# Designing an antibody Fv against an Acinetobacter nuclear transport factor 2 family protein

The target, an Acinetobacter nuclear transport factor 2 family protein (residues unprefixed): MQIKEIAQTFSLGQFSSVFQYFAEDIEWHIIGEQHIKGKENIITQCNLIQSHFNATPHQFTIHAQHQSLNTVIIQGTAEFYHANTNTIIQACDLYTFDHSNKLIRIESYCITS

The starting Fv (heavy chain H:, light chain L:, each numbered sequentially): VH: DVQLQESGPSLVKPSQTLSLTCSVTGDSITSNGWSWIRKFPGNRLEYMGYVLLFDMTGYNPSLKSRISITRDTSKNQYYLDLNSVTTEDTATYYCANVLGEYWGQGTLVTVSA VL: DIVLTQSPATLSVTPGNSVSLSCRASQSVDDELHWYQQKSHESPRLLIKYASTLQSGIPSRFSGSGSGTDFTLSINSVETEDFGMYFCQQHKNAISTFGGGTKLEIK

Predicted structure:
């Protein structure tokens, strides 16, 4: 996969197909939440989130994507459908890759509305 | 080491809301997924629901209209609210991380007039 | 819903003998099947994760096997501290379910 495709795939919640592109020392900054360090820890979080996605009707939409050198930015919306309410998350994800096209950093800016 | 501690009332009247707190020490609440499980008299375990990062939640369909699980990252706590309780809600309530590695000691809640 | 059926409901064993506990799922859970021990007045303790992976700190006399719908917890040479309740849990769905439990008691 090209680095833009890796970023898109992760932002669309298709995590397991891109784990092979993670650097061992990858970091995930979830702004306002926490900073997750290391491939194994990030994979653990991704698997928990995937379980939720599999159980919850949802729709992910990418609105824009940008690339500058080894940085990819994905802007999108995640909608989750509950019986009486919907949860909407506006997201901007920044992906930093190394010279070998391994993902070394993810920065997620998520606003729940 | 991660430690979990339940707190809340031991006696609740029918039709009231049961509210419990889980206090987490030894790690940030945002580094894990968190769940509530209860054990009925007769040793039957029921998974009630979870809360993940970004406040994503899922609830057991049998409890769906009555249950709410929330978290407060500034206090490193997460909560159970169970509305409109009946004597059938009498159980020992446990907080645990989703993967089942860490459990609180459990708190017995009796629903009685 | 995924129903987990544990058998037998009660298993009496003399310490030193080996036992196997069964958990059957109503549909495939792949390897998303976990085993817990709960002694009287204690919280559940994770023994085996993902059908066969021994949790850190758990004695090697415990082992798990199976995939799909049929799973087994084995205890080689049962010790007196092993008596108590054993539960299986599936986590294939985000809302997991537990089996009804097997009571392991002294014969």
């Amino acid at each position: 996969m090209q680095i833009k495709e890796i970023a898109q795939t992760f932002s669309l919640g298709q995590f397991s197909s891109v784990f092979q592109y993670f650097a061992e020392d990858i970091e995930w900054h979830i702004i306002g939440e926490q900073h997750i360090k290391g491939k194994e820890n990030i994979i653990t979080q991704c698997n928990l989130i995937q379980s939720h996605f599999n159980a919850t009707p949802h729709q992910f939409t990418i609105h824009a994507q940008h690339q500058s050198l080894n940085t990819v930015i994905i802007q999108g919306t995640a909608e989750f459908y509950h019986a009486n309410t919907n949860t909407i998350i506006q997201a901007c994800d920044l992906y930093t890759f190394d010279h070998s096209n391994k993902l070394i950093r993810i920065e997620s800016y998520c606003i729940t509305s | 080491d991660v430690q979990l501690q339940e707190s809340g009332p031991s006696l609740v009247k029918p039709s009231q809301t049961l509210s419990l707190t889980c206090s987490v020490t030894g790690d940030s609440i945002t580094s894990n997924g968190w769940s509530w499980i209860r054990k009925f008299p007769g040793n039957r375990l029921e998974y009630m629901g979870y809360v993940l990062l970004f406040d994503m939640t899922g609830y057991n369909p049998s409890l769906k209209s009555r249950i709410s699980i929330t978290r407060d990252t500034s206090k490193n706590q997460y909560y159970l609210d169970l509305n409109s309780v009946t004597t059938e809600d009498t159980a020992t309530y446990y907080c645990a991380n989703v993967l089942g590695e860490y459990w609180g000691q459990g708190t017995l809640v009796t629903v009685s007039a | 819903d995924i129903v987990l059926t544990q058998s037998p409901a009660t298993l009496s064993v003399t310490p030193g003998n080996s036992v196997s506990l069964s958990c059957r799922a109503s549909q495939s859970v792949d390897d998303e099947l976990h085993w817990y021990q709960q002694k009287s007045h204690e919280s559940p303790r994770l023994l085996i994760k993902y059908a066969s992976t021994l949790q850190s700190g758990i004695p090697s006399r415990f082992s798990g096997s199976g995939s799909g719908t049929d799973f087994t917890l084995s205890i080689n040479s049962v010790e007196t501290e092993d008596f108590g309740m054993y539960f299986c849990q599936q986590h294939k769905n985000a809302i997991s379910t537990f089996g009804g439990g097997t009571k392991l008691e002294i014969k």

Every structure and outcome we discuss is a computed prediction, and nothing about binding is measured.

## H:Y50V

We begin in CDR-H2 with H:Y50V, which scores below the starting design, our first baseline. H:Tyr50 rests against the target's helical His52 and hydrogen-bonds to it. With valine, the model cannot place the antibody confidently, perhaps because this short side chain offers neither the reach nor the hydroxyl.

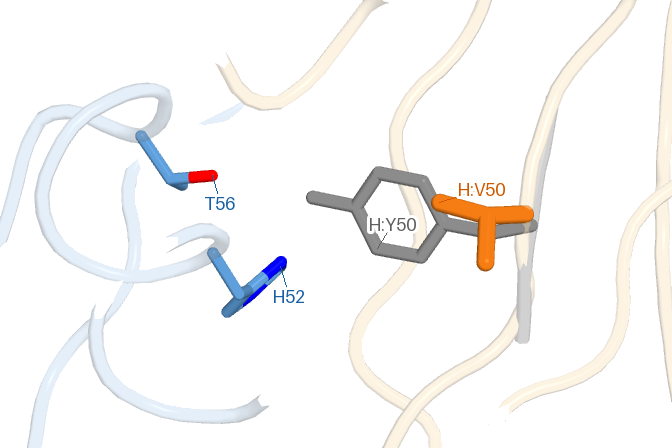
H:Y50V overlaid on the earlier pose near His52 and Thr56, with the old side chain gray, the new orange and target residues blue. In every panel, a dashed line is a polar contact in that particular model; some don't hold up in repeat predictions, and the text doesn't count them.

## H:G33Y

In CDR-H1, H:G33Y scores far above the baseline. Glycine makes no lasting contact, whereas tyrosine hydrogen-bonds to Gln34 and Gln45 and packs against both, plus Leu48 and Ile49. It seems to fill a space between strand and helix that suits a greasy ring with a polar tip. CDR-H2 also gains contacts with Glu33 and Phe80, while H:Val98 leaves Leu48. This mutant becomes the baseline.

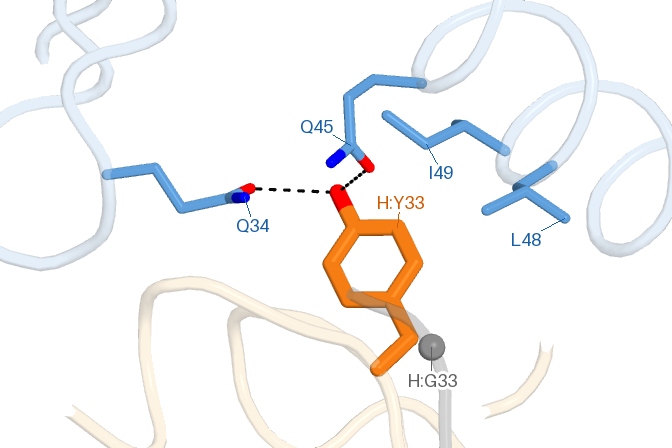
H:G33Y among Gln34, Gln45, Leu48 and Ile49.

## L:K92Y

Moving to CDR-L3, L:K92Y scores level with the baseline. Lysine and tyrosine both merely graze Ser51, so the side chain appears to matter little in this setting. We keep lysine.

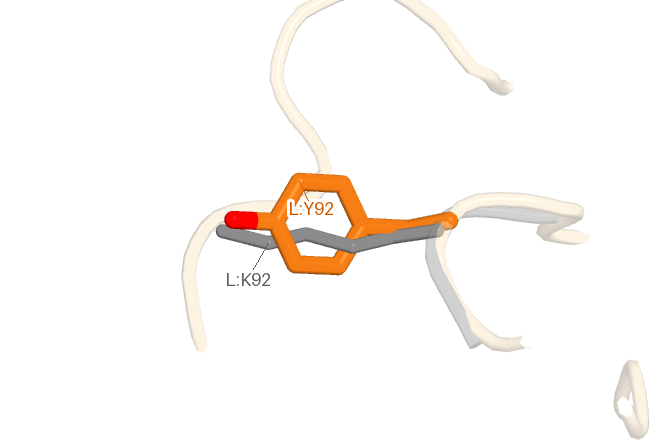
L:K92Y, with no target residue close enough to draw.

## H:Y33T, H:L52Q and L:A94M

Combining H:Y33T, H:L52Q and L:A94M puts the mutant far below the baseline, without a reliable pose. Threonine removes the ring that bridges Gln34 and the helix, glutamine replaces a nonpolar contact with His52, and methionine adds bulk where alanine meets Ser51. Any of these could be responsible.

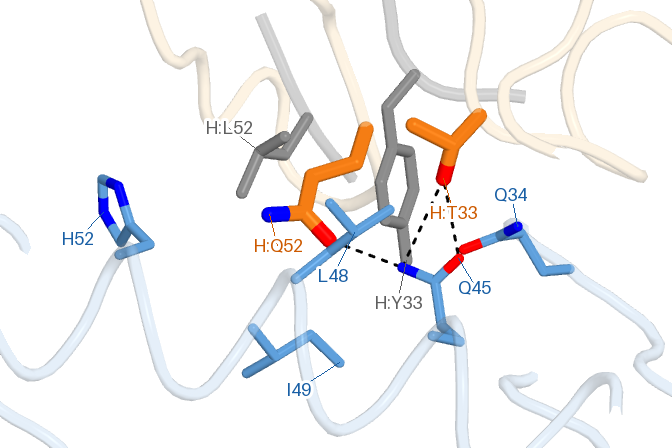
H:Y33T and H:L52Q near Gln34, Gln45, Leu48, Ile49 and His52.

## H:T30H, H:F54K and H:T57S

The mutant carrying H:T30H, H:F54K and H:T57S scores below the baseline. H:His30 adds hydrogen bonds to Glu33 and Gln34, and H:Ser57 only brushes His52, as threonine did. H:Lys54 bonds to the backbone of Cys110 but gives up phenylalanine's packing against Ile30, while H:Met56 loses Phe80. The extra polar contacts may not repay the lost hydrophobic ones.

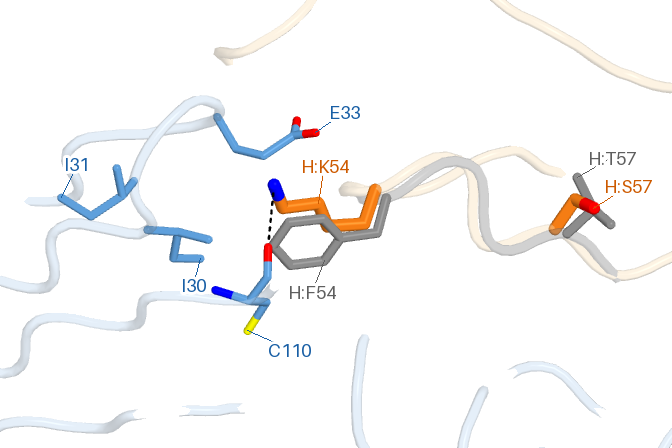
H:F54K and H:T57S, with Ile30, Ile31, Glu33 and Cys110.

## H:L99W

What about H:L99W in CDR-H3? It ties with the baseline. Tryptophan lies against the same helical residues as leucine, Thr44 and Leu48, while H:Tyr33 loses Ile49. The bigger ring finds no new partner, and leucine stays.

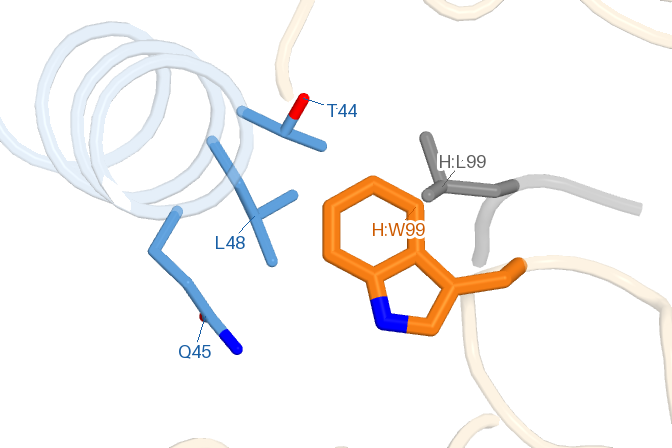
H:L99W beside Thr44, Gln45 and Leu48.

## H:S31T, H:Y33W and H:Y50L

Together, H:S31T, H:Y33W and H:Y50L score far below the baseline, and no convincing complex emerges. H:Ser31 only skims Gln34 and Gln45, but the two tyrosines supply hydrogen bonds to Gln34, Gln45 and His52. Replacing both is a plausible cause, though we cannot judge tryptophan separately.

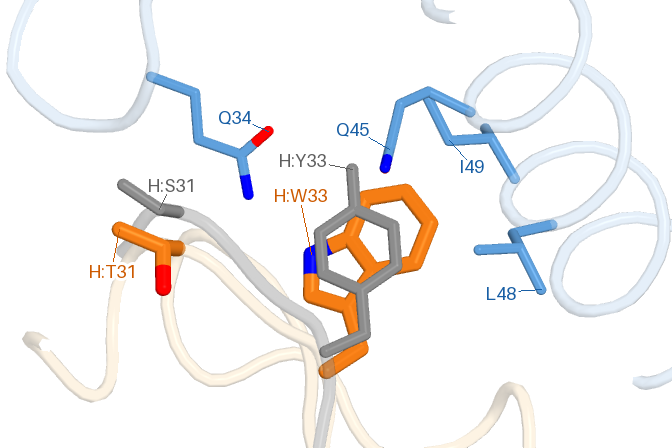
H:Y33W and H:S31T near Gln34, Gln45, Leu48 and Ile49.

## H:Y50L

On its own, H:Y50L also lands far below the baseline. Leucine keeps neither the bond nor the packing with His52, and a new backbone bond from L:Lys92 to Ser51 does not compensate. Hydrophobicity alone seems insufficient here, and this substitution could account for the preceding result.

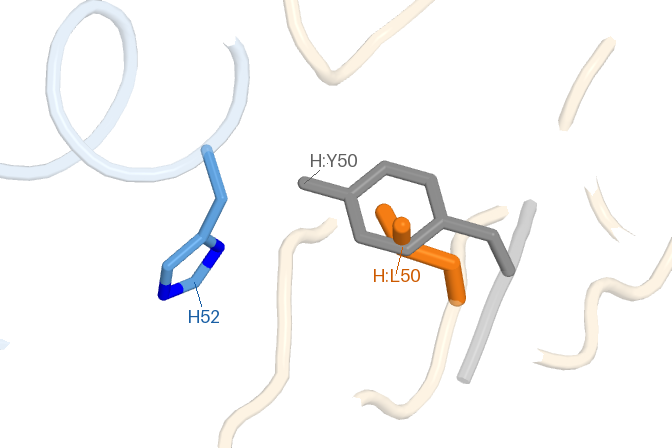
H:Y50L and the target's His52.

## H:F54Y

With H:F54Y, the mutant scores about even with the baseline. The ring still packs against Ile30, Glu33 and Cys110, and the hydroxyl reaches the backbone of Ile31. That new bond may only repay the cost of taking the hydroxyl out of water. We retain phenylalanine.

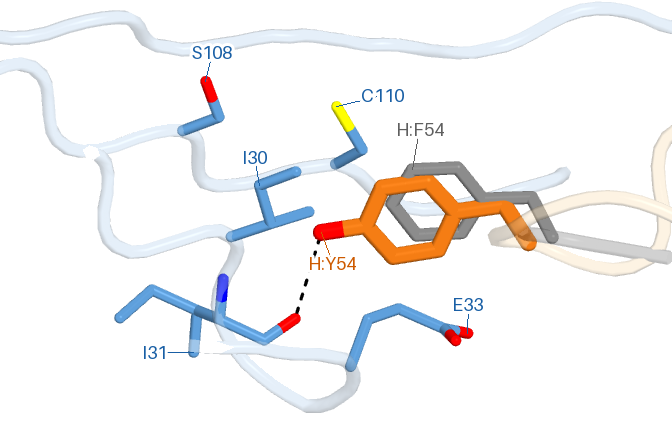
H:F54Y among Ile30, Ile31, Glu33, Ser108 and Cys110.

## H:Y50Q

The polar substitution H:Y50Q scores far below the baseline. Glutamine can form hydrogen bonds, yet it makes no stable contact with His52. CDR-L3 picks up bonds to Ser51 and Asn54, while L:Ala94 loses its packing on Ser51. Taken with valine and leucine, this suggests that His52 favors a rigid ring and a polar group together.

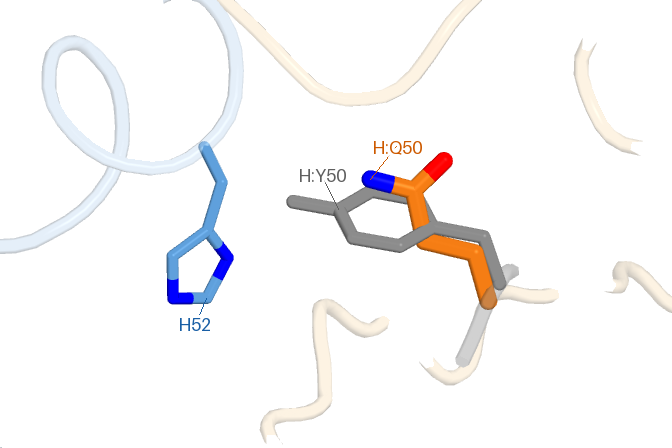
H:Y50Q and the target's His52.

## H:Y50R, H:L52Y and L:K92L

Next come H:Y50R, H:L52Y and L:K92L, which jointly score far below the baseline. H:Arg50 and H:Tyr52 both lie against His52, but the hydrogen bond from H:Tyr50 is gone. L:Leu92 only grazes Ser51 and Asn54, and L:Ala94 slips off Ser51. The missing bond is a likely contributor, although nothing isolates it here.

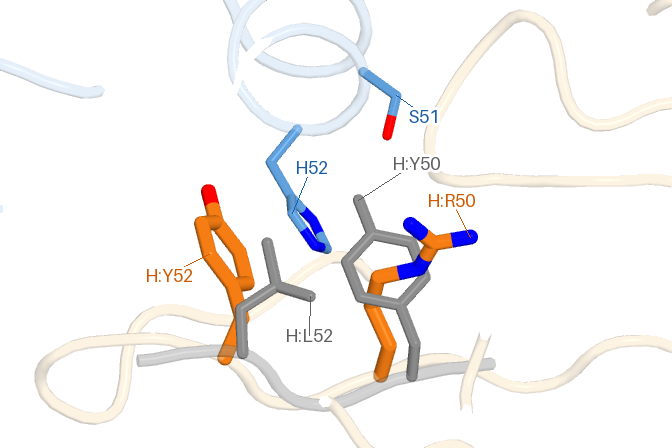
H:Y50R and H:L52Y beside Ser51 and His52.

## H:L99K

Introducing a charge with H:L99K leaves the mutant below the baseline. Lysine hardly reaches Thr44 and Leu48, where leucine sits snugly. H:Tyr33 also loses packing with Gln34 and Ile49, though H:Met56 gains Ile89. Since tryptophan is tolerated, this patch of helix probably prefers nonpolar cover, with some freedom in size.

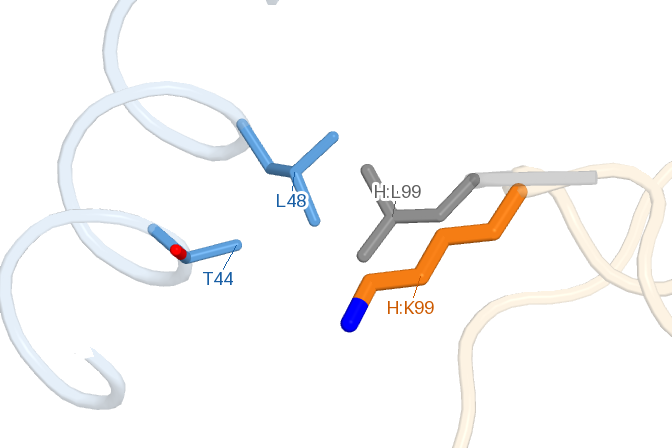
H:L99K beside Thr44 and Leu48.

## H:Y50R, H:L99I and L:A94V

The combination of H:Y50R, H:L99I and L:A94V scores far below the baseline, with its placement uncertain. Two substitutions put β-branched side chains where the originals meet the helix at Thr44, Leu48 and Ser51. The third again removes H:Tyr50, which makes it the leading suspect without clearing the others.

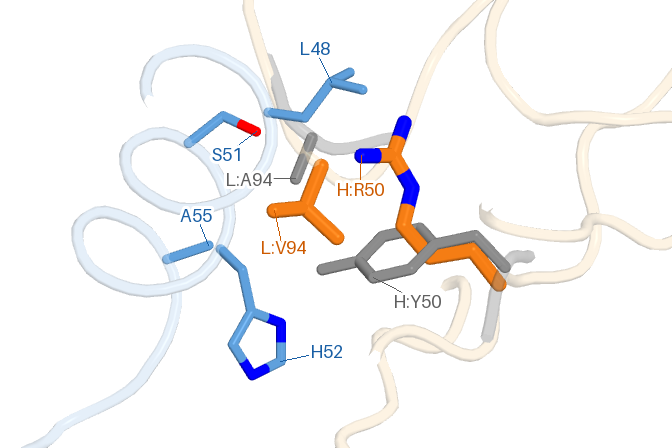
L:A94V and H:Y50R near Leu48, Ser51, His52 and Ala55.

## H:Y33H, H:M56Y and L:A94L

For H:Y33H, H:M56Y and L:A94L, the score falls below the baseline. H:Tyr56 adds Phe53 and Ile89 to methionine's partners, and L:Leu94 adds His52. However, the smaller H:His33 keeps only a bond to Gln45 and packing against Leu48, and H:Leu99 loses Leu48. The losses around H:33 may outweigh the gains elsewhere.

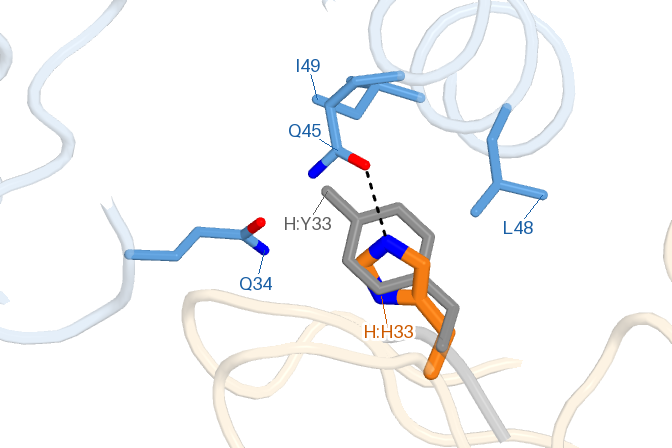
H:Y33H among Gln34, Gln45, Leu48 and Ile49.

## H:F54L, L:E32K and L:K92Y

Across the two chains, H:F54L, L:E32K and L:K92Y score above the baseline. H:Leu54 trades Ile30 for Ile89 while keeping Glu33 and Cys110. H:Met56 also reaches Ile89, though H:Tyr33 loses Ile49.

In CDR-L1, L:Lys32 touches Asn47, where glutamate had no stable partner. L:Tyr92 lies against Asn54 and bonds to it through its backbone, and L:Asn93 engages Asn54 and Ala55. This broader hold on the helix may explain the gain. L:K92Y alone made no difference, so any benefit from it presumably depends on its companions. All three carry forward.

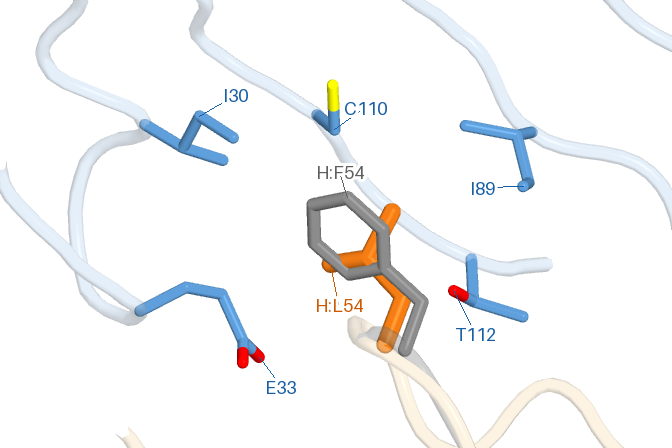
H:F54L with Ile30, Glu33, Ile89, Cys110 and Thr112.

## H:S31L, H:Y33R and L:Y92R

Against this new baseline, H:S31L, H:Y33R and L:Y92R score far below. H:Leu31 gains contacts with Gln34 and Gln45, but H:Arg33 abandons tyrosine's partners for a bond to Ser51, and L:Arg92 lets go of Asn54. H:Leu99 and L:Lys32 also lose their packing on the helix. Flexible, charged arginines seem poor stand-ins for these rings, though we cannot apportion the effect.

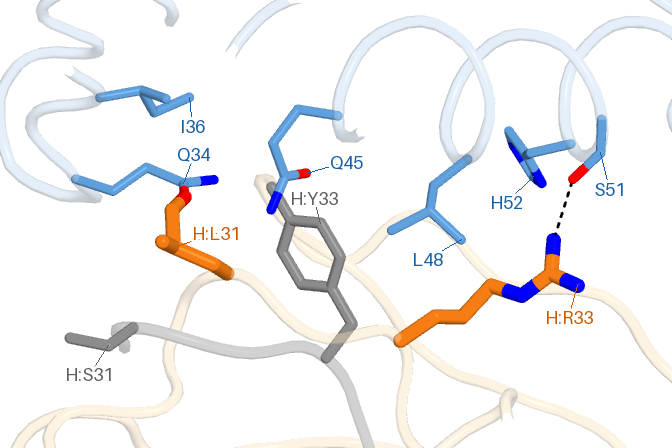
H:Y33R and H:S31L near Gln34, Gln45, Leu48 and Ser51.

## H:L52F

Back in CDR-H2, H:L52F scores above the baseline. Leucine touches only His52, while phenylalanine also reaches Leu48 and Ile49. The wider ring likely covers this hydrophobic face of the helix more fully. New backbone bonds also run from H:Ser31 to Gln34 and from L:His91 to Ser51. We adopt this mutant as the baseline.

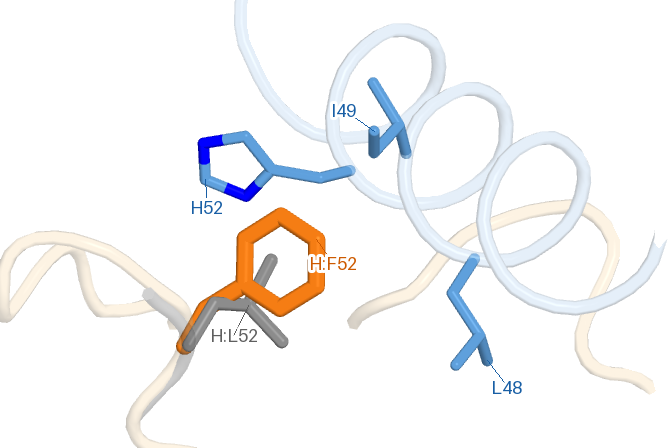
H:L52F against Leu48, Ile49 and His52.

## H:S31Q, H:L54S and L:A94V

The trio H:S31Q, H:L54S and L:A94V scores far below the baseline. H:Gln31 loses the backbone bond to Gln34. H:Ser54 adds a bond to Glu33 but sheds leucine's packing against Glu33, Ile89 and Cys110. L:Val94 preserves alanine's contacts with Ser51 and His52, yet neighboring CDR-L3 residues lose theirs with Ser51, Asn54 and Ala55. The interface appears to loosen at both ends, and no single substitution can be blamed.

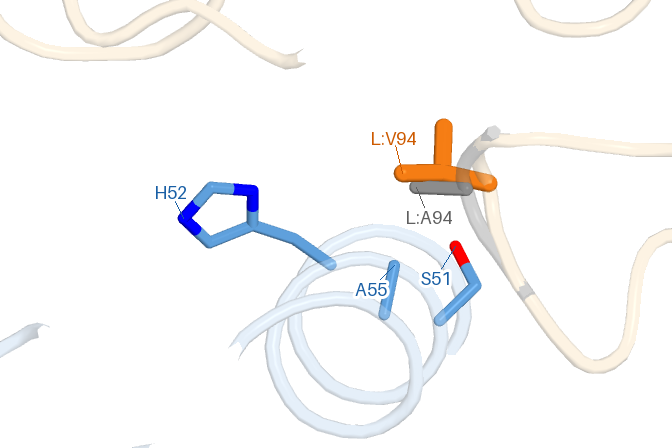
L:A94V beside Ser51, His52 and Ala55.

## The resulting design

The best design carries H:G33Y, H:L52F, H:F54L, L:E32K and L:K92Y. It scores far above the start, with a confidently predicted interface.

Its sequence is: VH: DVQLQESGPSLVKPSQTLSLTCSVTGDSITSNYWSWIRKFPGNRLEYMGYVFLLDMTGYNPSLKSRISITRDTSKNQYYLDLNSVTTEDTATYYCANVLGEYWGQGTLVTVSA VL: DIVLTQSPATLSVTPGNSVSLSCRASQSVDDKLHWYQQKSHESPRLLIKYASTLQSGIPSRFSGSGSGTDFTLSINSVETEDFGMYFCQQHYNAISTFGGGTKLEIK

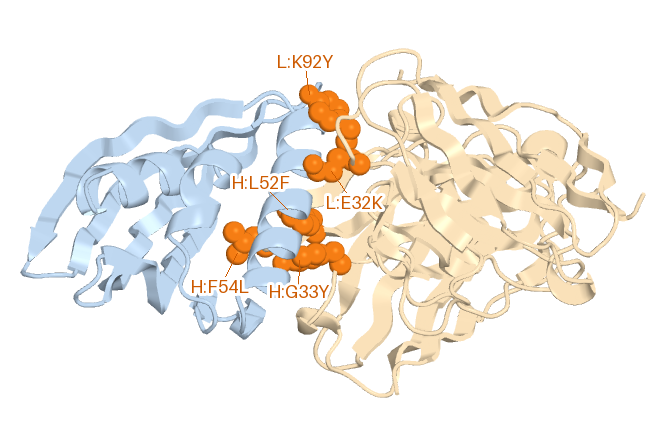
The final complex, with the target pale blue, the binder pale orange and substituted side chains as orange spheres.

## What this target wants

The predictions favor a binder that covers the helix from Thr44 to Ala55 and reaches the adjacent strands. Two tyrosines carry this interface. H:Tyr33 bonds to Gln34 and Gln45 while packing against Leu48, and H:Tyr50 both packs against His52 and bonds to it.

Around them, the predictions favor nonpolar bulk: phenylalanine at H:52 over Leu48, Ile49 and His52, leucine or tryptophan at H:99 over Thr44 and Leu48, and leucine or an aromatic ring at H:54 near Cys110. H:Met56 covers Phe80 and Ile89, and the framework's H:Arg71 forms a salt bridge with Glu33, though neither is tested alone. CDR-L3 holds Ser51 through Ala55, largely with backbone hydrogen bonds, while support for L:Lys32 and L:Tyr92 comes only in combination with H:Leu54.

The models argue against replacing either central tyrosine, putting lysine at H:99 and, less certainly, putting lysine or serine at H:54. On this surface, an extra hydrogen bond seems a poor trade for lost packing.